A tyrosine on a loop of the target, an isomerase, is the landmark of this site. An antibody Fv gathers its third light-chain loop around that ring, while the heavy chain covers the neighboring proline and reaches a glutamate on the adjoining strand.

Target sequence: MENIKSIEETIITYTSTWNETEHEAILEKISKCWAPEGTYTDRLTDTITGPNAITDLIISSYGQMGPRKFQVLAEPQTHHQSGRFRWLAIRPEGYPVEGMDYFEFDSENRITRIIGFF

Starting Fv: VH: EVQLVQSGAEVKKPGESLKISCKGSGYTLGGNFVGWVRQMPGKGLEWMGIIHIFTGKTRYSPSFQGQVTISADKSITTAYLQWSSLKASDTAMYYCARDGDPLKPDGMALWGQGTLVTVSS VL: DIVMTQTPLSSPVTLGQPASISCRSSQSLLESDGFISLSWLQQRPGQPPRLLIYEASKRTSGVPDRFSGSGAGTDFTLKISRVEAEDVGVYYCMQAKFLPVTFGGGTKVEIK

Co-folded model of the target and the binder:
């Protein structure tokens, strides 16, 4: 099994799952970059835990937001075992959205916490 | 204080090219979308399009698609509006506006002072 | 394109009296996350537009409390409780839920 070599690769892999529509594809990628007890919170989502919960959130977000494409805007800024990154969501019919995620990660470059701001 | 500062007024003839600018100054965290708005003499506001400064990605109003070019130089936080061949009907005031901080949506909170473009023979 | 219909086109008012401006959008401006993507702009004579109200009802910093916005869905109102001389100008509603961004036709507020 290929290990993720850097936190930058983790963030790219994580962000790419928001562009997937198939549960199995999302869960496979999330399982590579997300710690088993990792948490996610944003202004619409109370804290959820684990790869299955984040996969379910990603799937359900299509029903709420509709079609969109996410991209990472720059390399993450990190200090020790935490960081932040900025992202852009482009919607075919709607106004684009720029946001920022705070995150924490472990020594294996797996996400242990994300808090999204948008 | 965050400001949008536009280039000065222009007097041009039909067929000439023109590039006007909108430079952000002061505190610029967030709000990486710059929009352009036209106001013809005595008329209302017309949205022309937006650009994301850092990616260069643009979206145009259908009315202005192919009529102007919106571009940016991220190294100096400047957006541009450009015509390859001006028409008399391009005579208008042109504003840039920052579409507010995505983390604090406040809709076009910052406006440039405007650039008057006059196109006449 | 979302059509934004403003009424009245002109609102002459006596100093100290109220003014009310209506804006109707051709589609709902309520976002899926509960935001209302409607703003009100003020353009004083010879000046660029200025954001007064965002999210239908929230005043921008420095905007006096005599300005208030209300409404939901497709019907929105800007009220000035007591018009002052500095309030003369043209007021525009604006939607940014859909591209292209569209504006109302404007309402001229003037002192009679």
């Amino acid at each position: 099994m290929e290990n993720i070599k850097s936190i930058e690769e983790t963030i790219i892999t994580y962000t790419s799952t928001w562009n997937e529509t198939e549960h199995e594809a999302i869960l496979e990628k999330i399982s590579k970059c997300w710690a088993p007890e990792g948490t996610y919170t944003d202004r619409l989502t109370d804290t959820i835990t684990g790869p299955n919960a984040i996969t379910d959130l990603i799937i359900s977000s299509y029903g709420q937001m509709g079609p969109r494409k996410f991209q990472v805007l720059a390399e993450p800024q990190t200090h020790h075992q935490s960081g932040r990154f900025r992202w852009l969501a482009i919607r075919p019919e709607g106004y684009p959205v720029e946001g920022m995620d705070y995150f924490e990660f472990d020594s294996e470059n797996r996400i242990t916490r994300i808090i999204g701001f948008f | 204080e965050v400001q949008l500062v536009q280039s000065g007024a222009e007097v041009k003839k039909p067929g000439e090219s023109l590039k006007i600018s909108c430079k952000g100054s002061g505190y610029t965290l967030g709000g990486n979308f710059v929009g352009w708005v036209r106001q013809m003499p005595g008329k209302g506001l017309e949205w022309m399009g937006i650009i994301h400064i850092f990616t260069g990605k643009t979206r145009y109003s259908p009315s202005f698609q192919g009529q102007v070019t919106i571009s940016a130089d991220k190294s100096i936080t400047t957006a541009y509006l450009q015509w390859s061949s001006l028409k008399a009907s391009d005579t208008a005031m042109y504003y840039c506006a920052r579409d507010g901080d995505p983390l604090k949506p406040d809709g076009m909170a910052l406006w440039g002072q405007g650039t008057l473009v006059t196109v006449s023979s | 394109d979302i059509v934004m219909t403003q009424t009245p086109l002109s609102s002459p008012v006596t100093l100290g009296q109220p003014a009310s401006i209506s804006c109707r959008s051709s589609q709902s401006l309520l976002e899926s996350d509960g935001f209302i993507s409607l703003s009100w702009l003020q353009q004083r004579p010879g000046q660029p537009p200025r954001l007064l109200i965002y999210e239908a009802s929230k005043r921008t910093s420095g905007v006096p409390d005599r300005f208030s916005g209300s409404g939901a869905g497709t019907d929105f109102t800007l009220k000035i409780s007591r018009v002052e001389a500095e309030d003369v100008g043209v007021y525009y509603c604006m939607q940014a839920k859909f591209l292209p961004v569209t504006f109302g036709g404007g309402t001229k507020v003037e002192i009679k």

Binder residues carry HC (heavy chain) or LC (light chain) and are numbered sequentially along each chain; unprefixed residues belong to the target. All structures and effects are computed, and none is confirmed by experiment. Each round changes the best design so far, called the reference, and is judged against it. Only improvements are carried forward.

## Round 1: HC G30P/L103F

HC G30 in CDR-H1 grazes R86, and HC L103 in CDR-H3 lightly touches G99, M100, F117 and F118. With HC G30P/L103F, predicted target engagement is comparable to the reference. The proline rests on R86 and the phenylalanine on M100 and F117, but HC N32 loses its hydrogen bond to E98, so gains and losses may cancel.

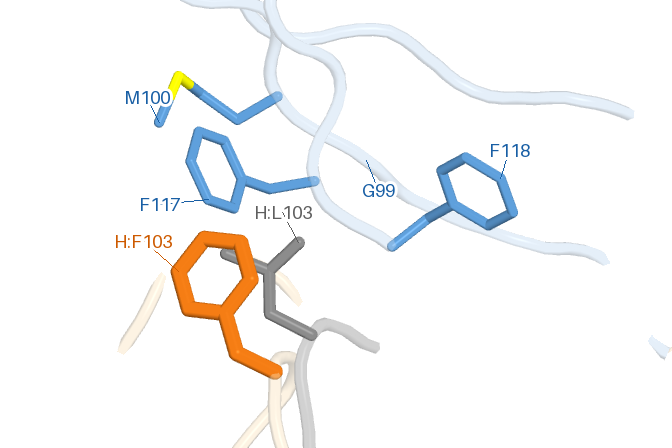
HC L103F beside G99, M100, F117 and F118, with the old side chain gray, the new one orange and the target's residues blue. Dashes in these pictures mark polar contacts in a single prediction; the text counts only contacts that most of the models share.

## Round 2: HC F33H/R59V

HC F33 lies against L88 and P96, while HC R59 in CDR-H2 hydrogen-bonds to the backbone of R91 and P92. Should HC F33H/R59V be made, recognition is expected to deteriorate sharply. No reliable complex emerges, so contacts cannot show which change is responsible.

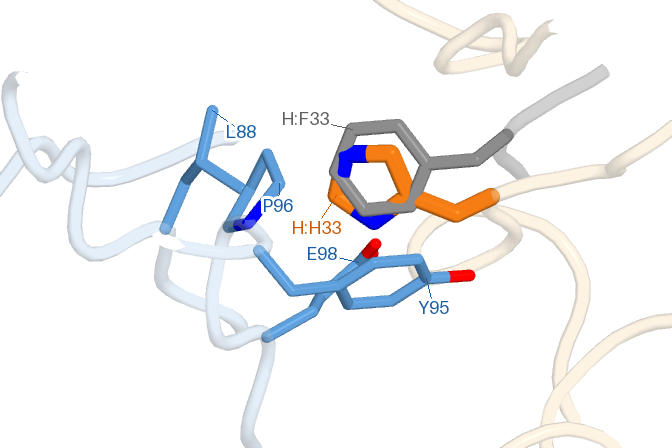
HC F33H with L88, Y95, P96 and E98.

## Round 3: HC K57H and LC A96R

Here the changes fall on HC K57, which hydrogen-bonds to Q71 and leans on I90, and LC A96, which touches Y95. Predicted binding is enhanced, giving a new reference. The histidine keeps only the I90 contact, while the arginine both packs against Y95 and hydrogen-bonds to it. Fuller coverage of Y95 may help, though either change could be responsible.

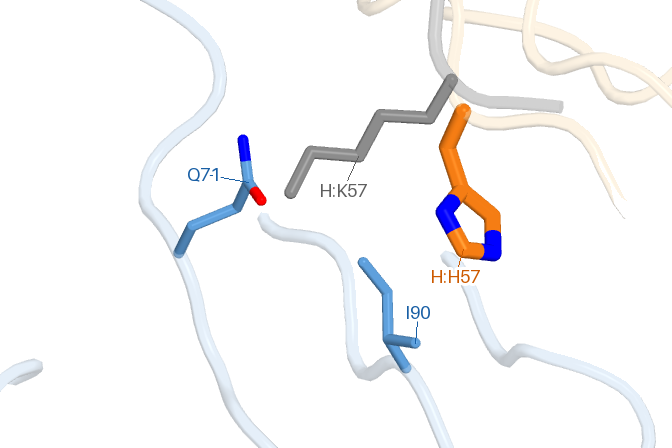
HC K57H with Q71 and I90.

## Round 4: HC F33L

The ring of HC F33 spans L88 and P96. Swap in leucine and the Fv ends up a stronger binder in the prediction, so the change is kept. HC L33 holds P96 and gives up L88. A smaller hydrophobic side chain probably fits more comfortably, even though it touches less.

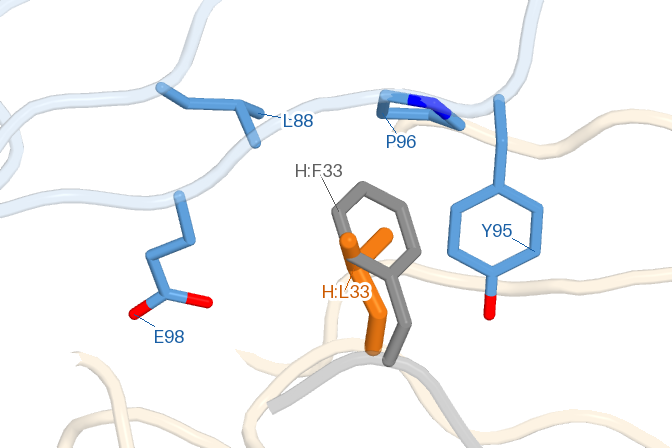
HC F33L with L88, Y95, P96 and E98.

## Round 5: HC Y27I/G30E/L33R and LC F35R

HC Y27 grazes R84, HC G30 grazes E98, HC L33 rests on P96 and LC F35 on R43. Under these changes, the modelled interface becomes far weaker.

HC I27 has no lasting contact, but HC E30 forms a salt bridge with R84, and HC R33 pairs with E98 while contacting Y95 and P96. LC R35 sits against the similarly charged R43. One possible cost is burying a long, charged side chain where leucine fits: salt bridges need not repay the loss of surrounding water.

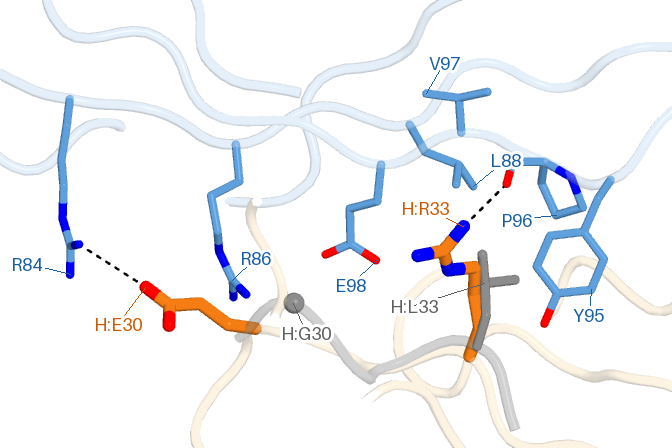
HC G30E/L33R with target residues including R84, R86, P96 and E98.

## Round 6: HC H52R

HC H52 nestles against L73 and L88 and hydrogen-bonds to E98. The predicted effect of HC H52R is greatly reduced engagement, and the Fv can no longer be placed with confidence. Although arginine complements the charge of E98, it is probably too long for the space the compact ring occupies.

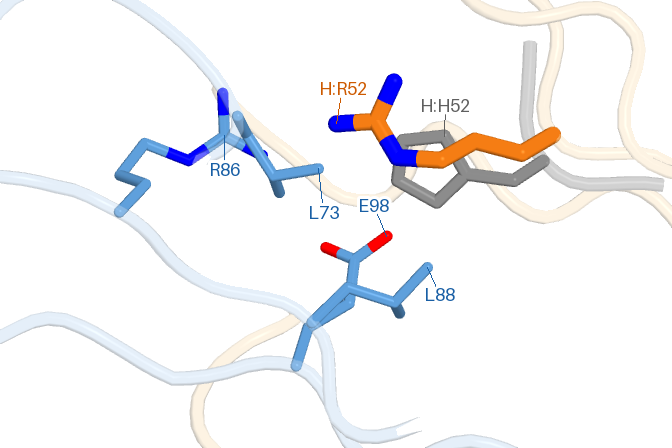
HC H52R with L73, R86, L88 and E98.

## Round 7: HC Y27D

HC Y27 only brushes R84. Should it become aspartate, recognition is predicted to continue essentially unaltered. The acid finds no stable partner, which suggests that this position is too peripheral to exploit the arginine's charge.

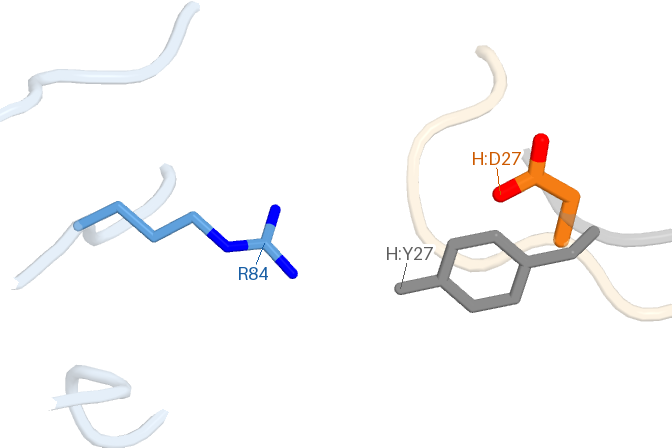
HC Y27D with R84.

## Round 8: LC S32N/V101W

This round examines LC S32, at the edge of Q64, and LC V101, against Y95. Computed binding is greatly diminished by the pair of changes. The asparagine settles on Q64 and the tryptophan on Y95, but HC I50 loses its own contact with Y95. The bulky indole may disturb how both chains enclose the tyrosine, although it is not tested alone.

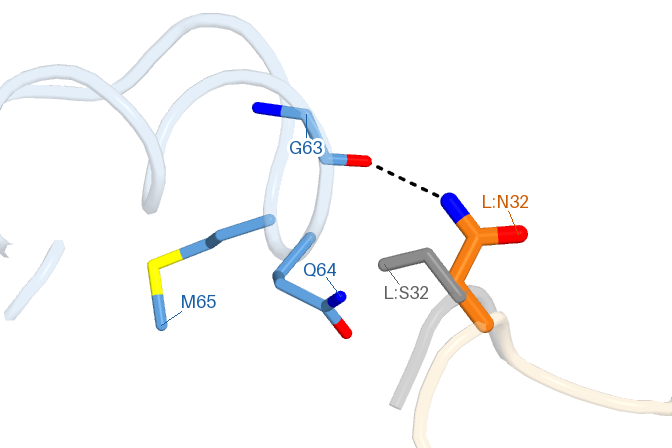
LC S32N with G63, Q64 and M65.

## Round 9: HC L103Y and LC D33L/F35S/L99D

HC L103 touches F117, LC D33 forms a salt bridge with R43, and LC F35 lies along that arginine. LC L99 covers G94 and Y95 and bonds backbone to backbone with E93. Swap in all four changes and the Fv is a weaker predicted binder.

HC Y103 adds M100 and LC L33 adds M65, but LC S35 hardly reaches R43, whose salt bridge passes to LC E55. LC D99 bonds to the G94 backbone and leaves Y95. Lost packing around R43 and Y95 plausibly outweighs the gains.

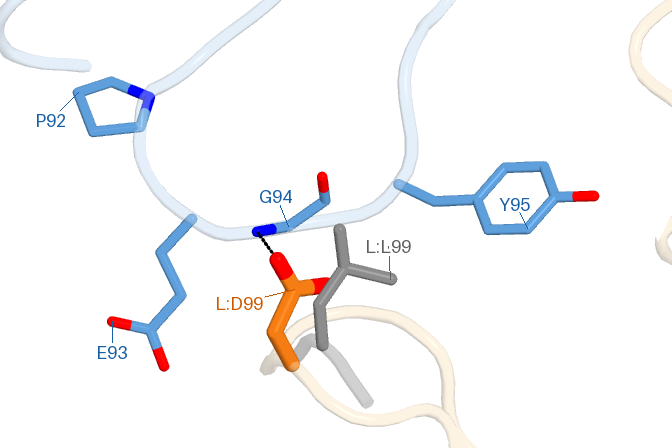
LC L99D with P92, E93, G94 and Y95.

## Round 10: HC H57Y and LC F98L

HC H57 rests on I90, and LC F98 skims E93. Under these changes, the interface is predicted to become stronger, and both enter the reference. The tyrosine spans I90 and P96 and the leucine packs against E93, while HC R59 loses its bond to the R91 backbone. Better nonpolar packing at either position may explain the gain.

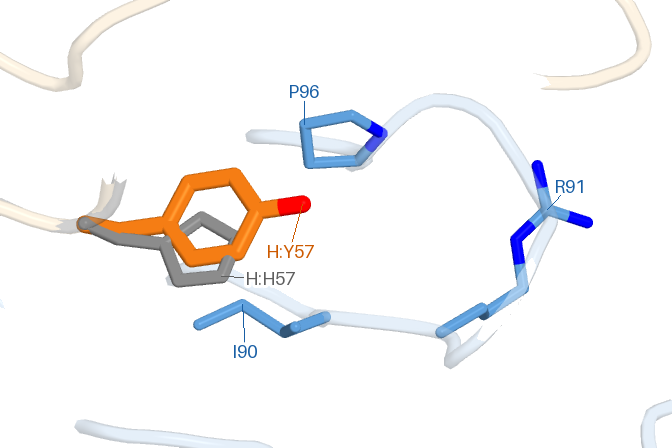
HC H57Y with I90, R91 and P96.

## Round 11: HC F54M and LC L98Y

HC F54 contacts L73, and LC L98 contacts E93. With methionine and tyrosine in their places, modelled engagement is comparable to the reference. The methionine has no steady partner and the tyrosine only grazes E93, so neither original contact appears essential.

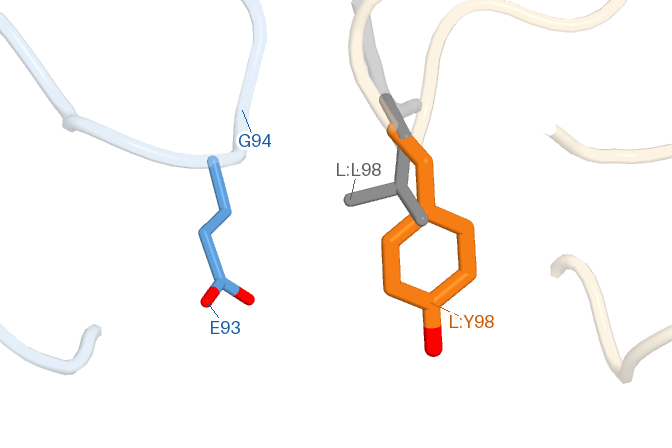
LC L98Y with E93 and G94.

## Round 12: HC G30L/G31S/F54I and LC F35R

HC G30 has no lasting contact, HC G31 brushes E98, HC F54 lies on L73 and LC F35 on R43. Should these changes be made, recognition is expected to improve, and all four are carried forward.

The HC L30 backbone bonds to R86, HC S31 bonds to E98, and HC L33 now also packs against E98. HC I54 scarcely reaches L73. LC R35 stays against R43 despite their like charges and bonds to the F118 backbone. The added hydrogen bonds likely help, but no single change can take the credit.

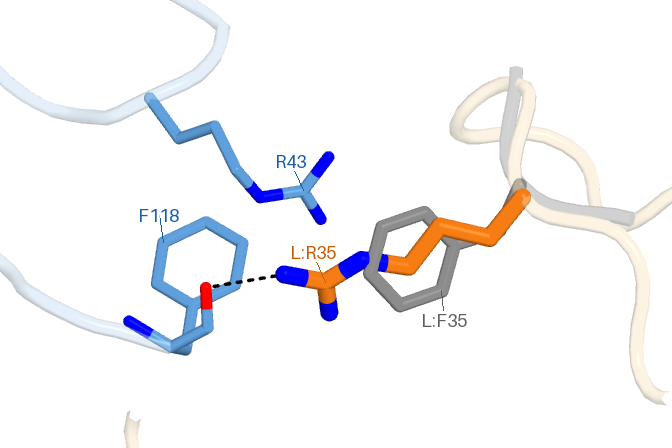
LC F35R with R43 and F118.

## Round 13: HC L30N and LC E31D

Here the subjects are HC L30, whose backbone bonds to R86, and LC E31, which forms a salt bridge with R91. Predicted binding is largely unaffected by the changes. Both interactions survive amid small shifts nearby, presumably because one uses the backbone and the other retains its negative charge.

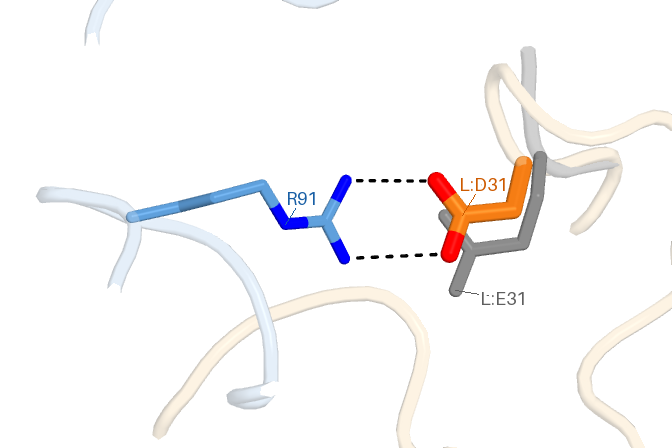
LC E31D with R91.

## Round 14: HC L29Q/N32Y/I50V/R59W

HC L29 grazes R86, the HC N32 backbone bonds to E98, HC I50 covers Y95 and P96, and HC R59 bonds to the P92 backbone. Swap in this set and the Fv is expected to bind much like the reference.

HC Q29 remains marginal, HC Y32 adds L73 and R86, and HC W59 trades the hydrogen bond for packing on I90 and P96. However, HC V50 releases P96 and HC H52 releases E98, which may offset the new aromatic contacts.

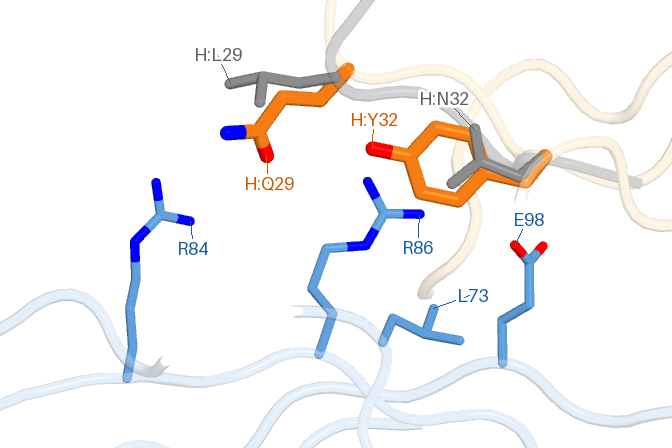
HC L29Q/N32Y with L73, R84, R86 and E98.

## Round 15: HC P102Y/L103T

HC P102 sits on E98, and HC L103 on M100 and F117. Under this pair, the computed interface becomes neither clearly stronger nor weaker. The threonine loses steady contact while the tyrosine covers G99, M100 and F117, apparently taking over its neighbor's job.

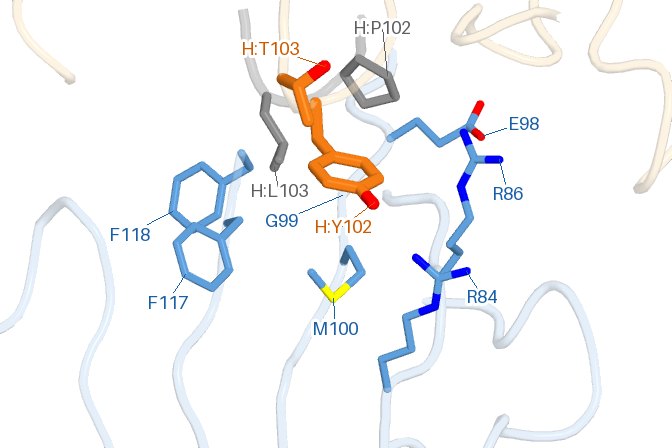
HC P102Y/L103T with target residues including E98, G99, M100 and F117.

## Round 16: HC L33D/R59K

HC L33 packs against P96 and E98, and HC R59 bonds to the P92 backbone. The effect of HC L33D/R59K is reduced predicted engagement. The aspartate turns to Y95 and hydrogen-bonds there, the lysine only brushes P92, and HC S31 loses its bond to E98 as HC N32 gains one. An acid probably suits the surroundings of P96 and E98 poorly, though the lysine may contribute too.

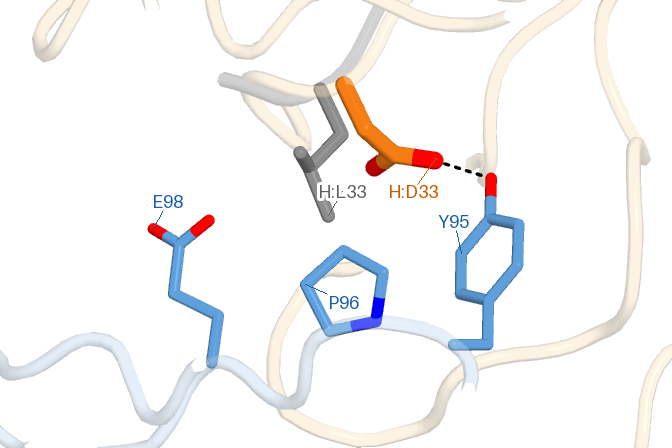
HC L33D with Y95, P96 and E98.

## Round 17: LC R96L

LC R96 lies against Y95 and hydrogen-bonds to it. Should it become leucine, predicted recognition stays about the same. The leucine keeps the packing without the bond, and HC L33 slips off E98. The hydrogen bond therefore seems dispensable.

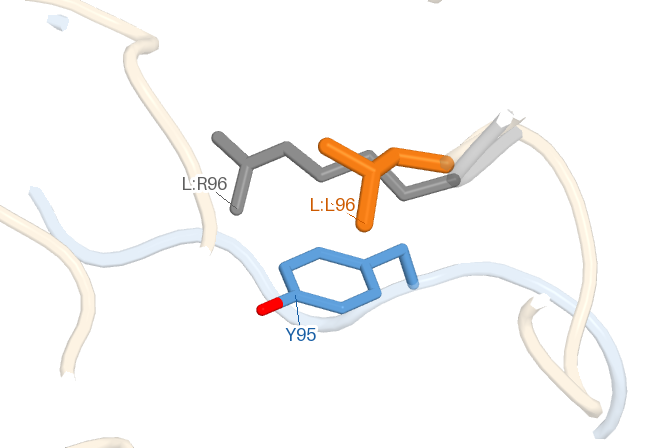
LC R96L with Y95.

## What the target wants

The best design is that of round 12, predicted to bind far better than the start. It carries HC G30L/G31S/F33L/F54I/K57Y and LC F35R/A96R/F98L.

Final Fv: VH: EVQLVQSGAEVKKPGESLKISCKGSGYTLLSNLVGWVRQMPGKGLEWMGIIHIITGYTRYSPSFQGQVTISADKSITTAYLQWSSLKASDTAMYYCARDGDPLKPDGMALWGQGTLVTVSS VL: DIVMTQTPLSSPVTLGQPASISCRSSQSLLESDGRISLSWLQQRPGQPPRLLIYEASKRTSGVPDRFSGSGAGTDFTLKISRVEAEDVGVYYCMQRKLLPVTFGGGTKVEIK

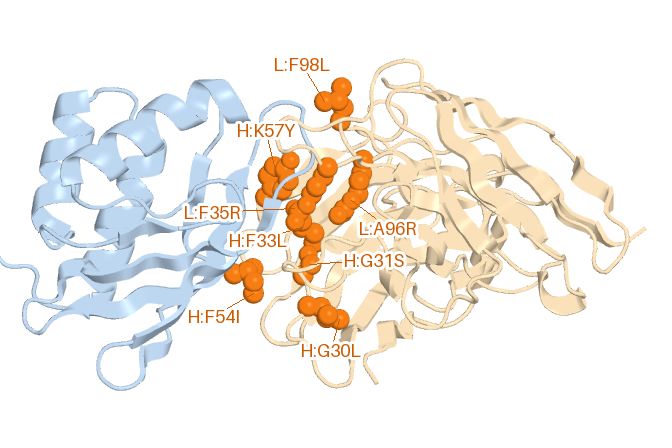
The final complex, with the target pale blue, the binder pale orange and side chains that differ from the start as orange spheres.

The predictions favor a close, largely nonpolar enclosure of Y95 and P96, built from HC L33, HC I50, HC Y57, LC L99 and LC V101, with arginine or leucine at LC 96. Leucine over phenylalanine at HC 33 is the one gain traced to a single change.

Around E98, they favor compact hydrogen-bond donors: HC H52, HC S31 and the backbone of HC N32. Farther out, the favored designs place acids at LC 31 and LC 33 opposite R91 and R43, and a hydrophobic or aromatic CDR-H3 side chain over M100 and F117.

The clearest thing to avoid is arginine at HC 52. Polar or charged residues at HC 33, tryptophan at LC 101 and aspartate at LC 99 also appear in disfavored designs, though only alongside other changes. At the center of this site, the predictions favor a side chain that fits over one that merely adds bulk or an opposite charge.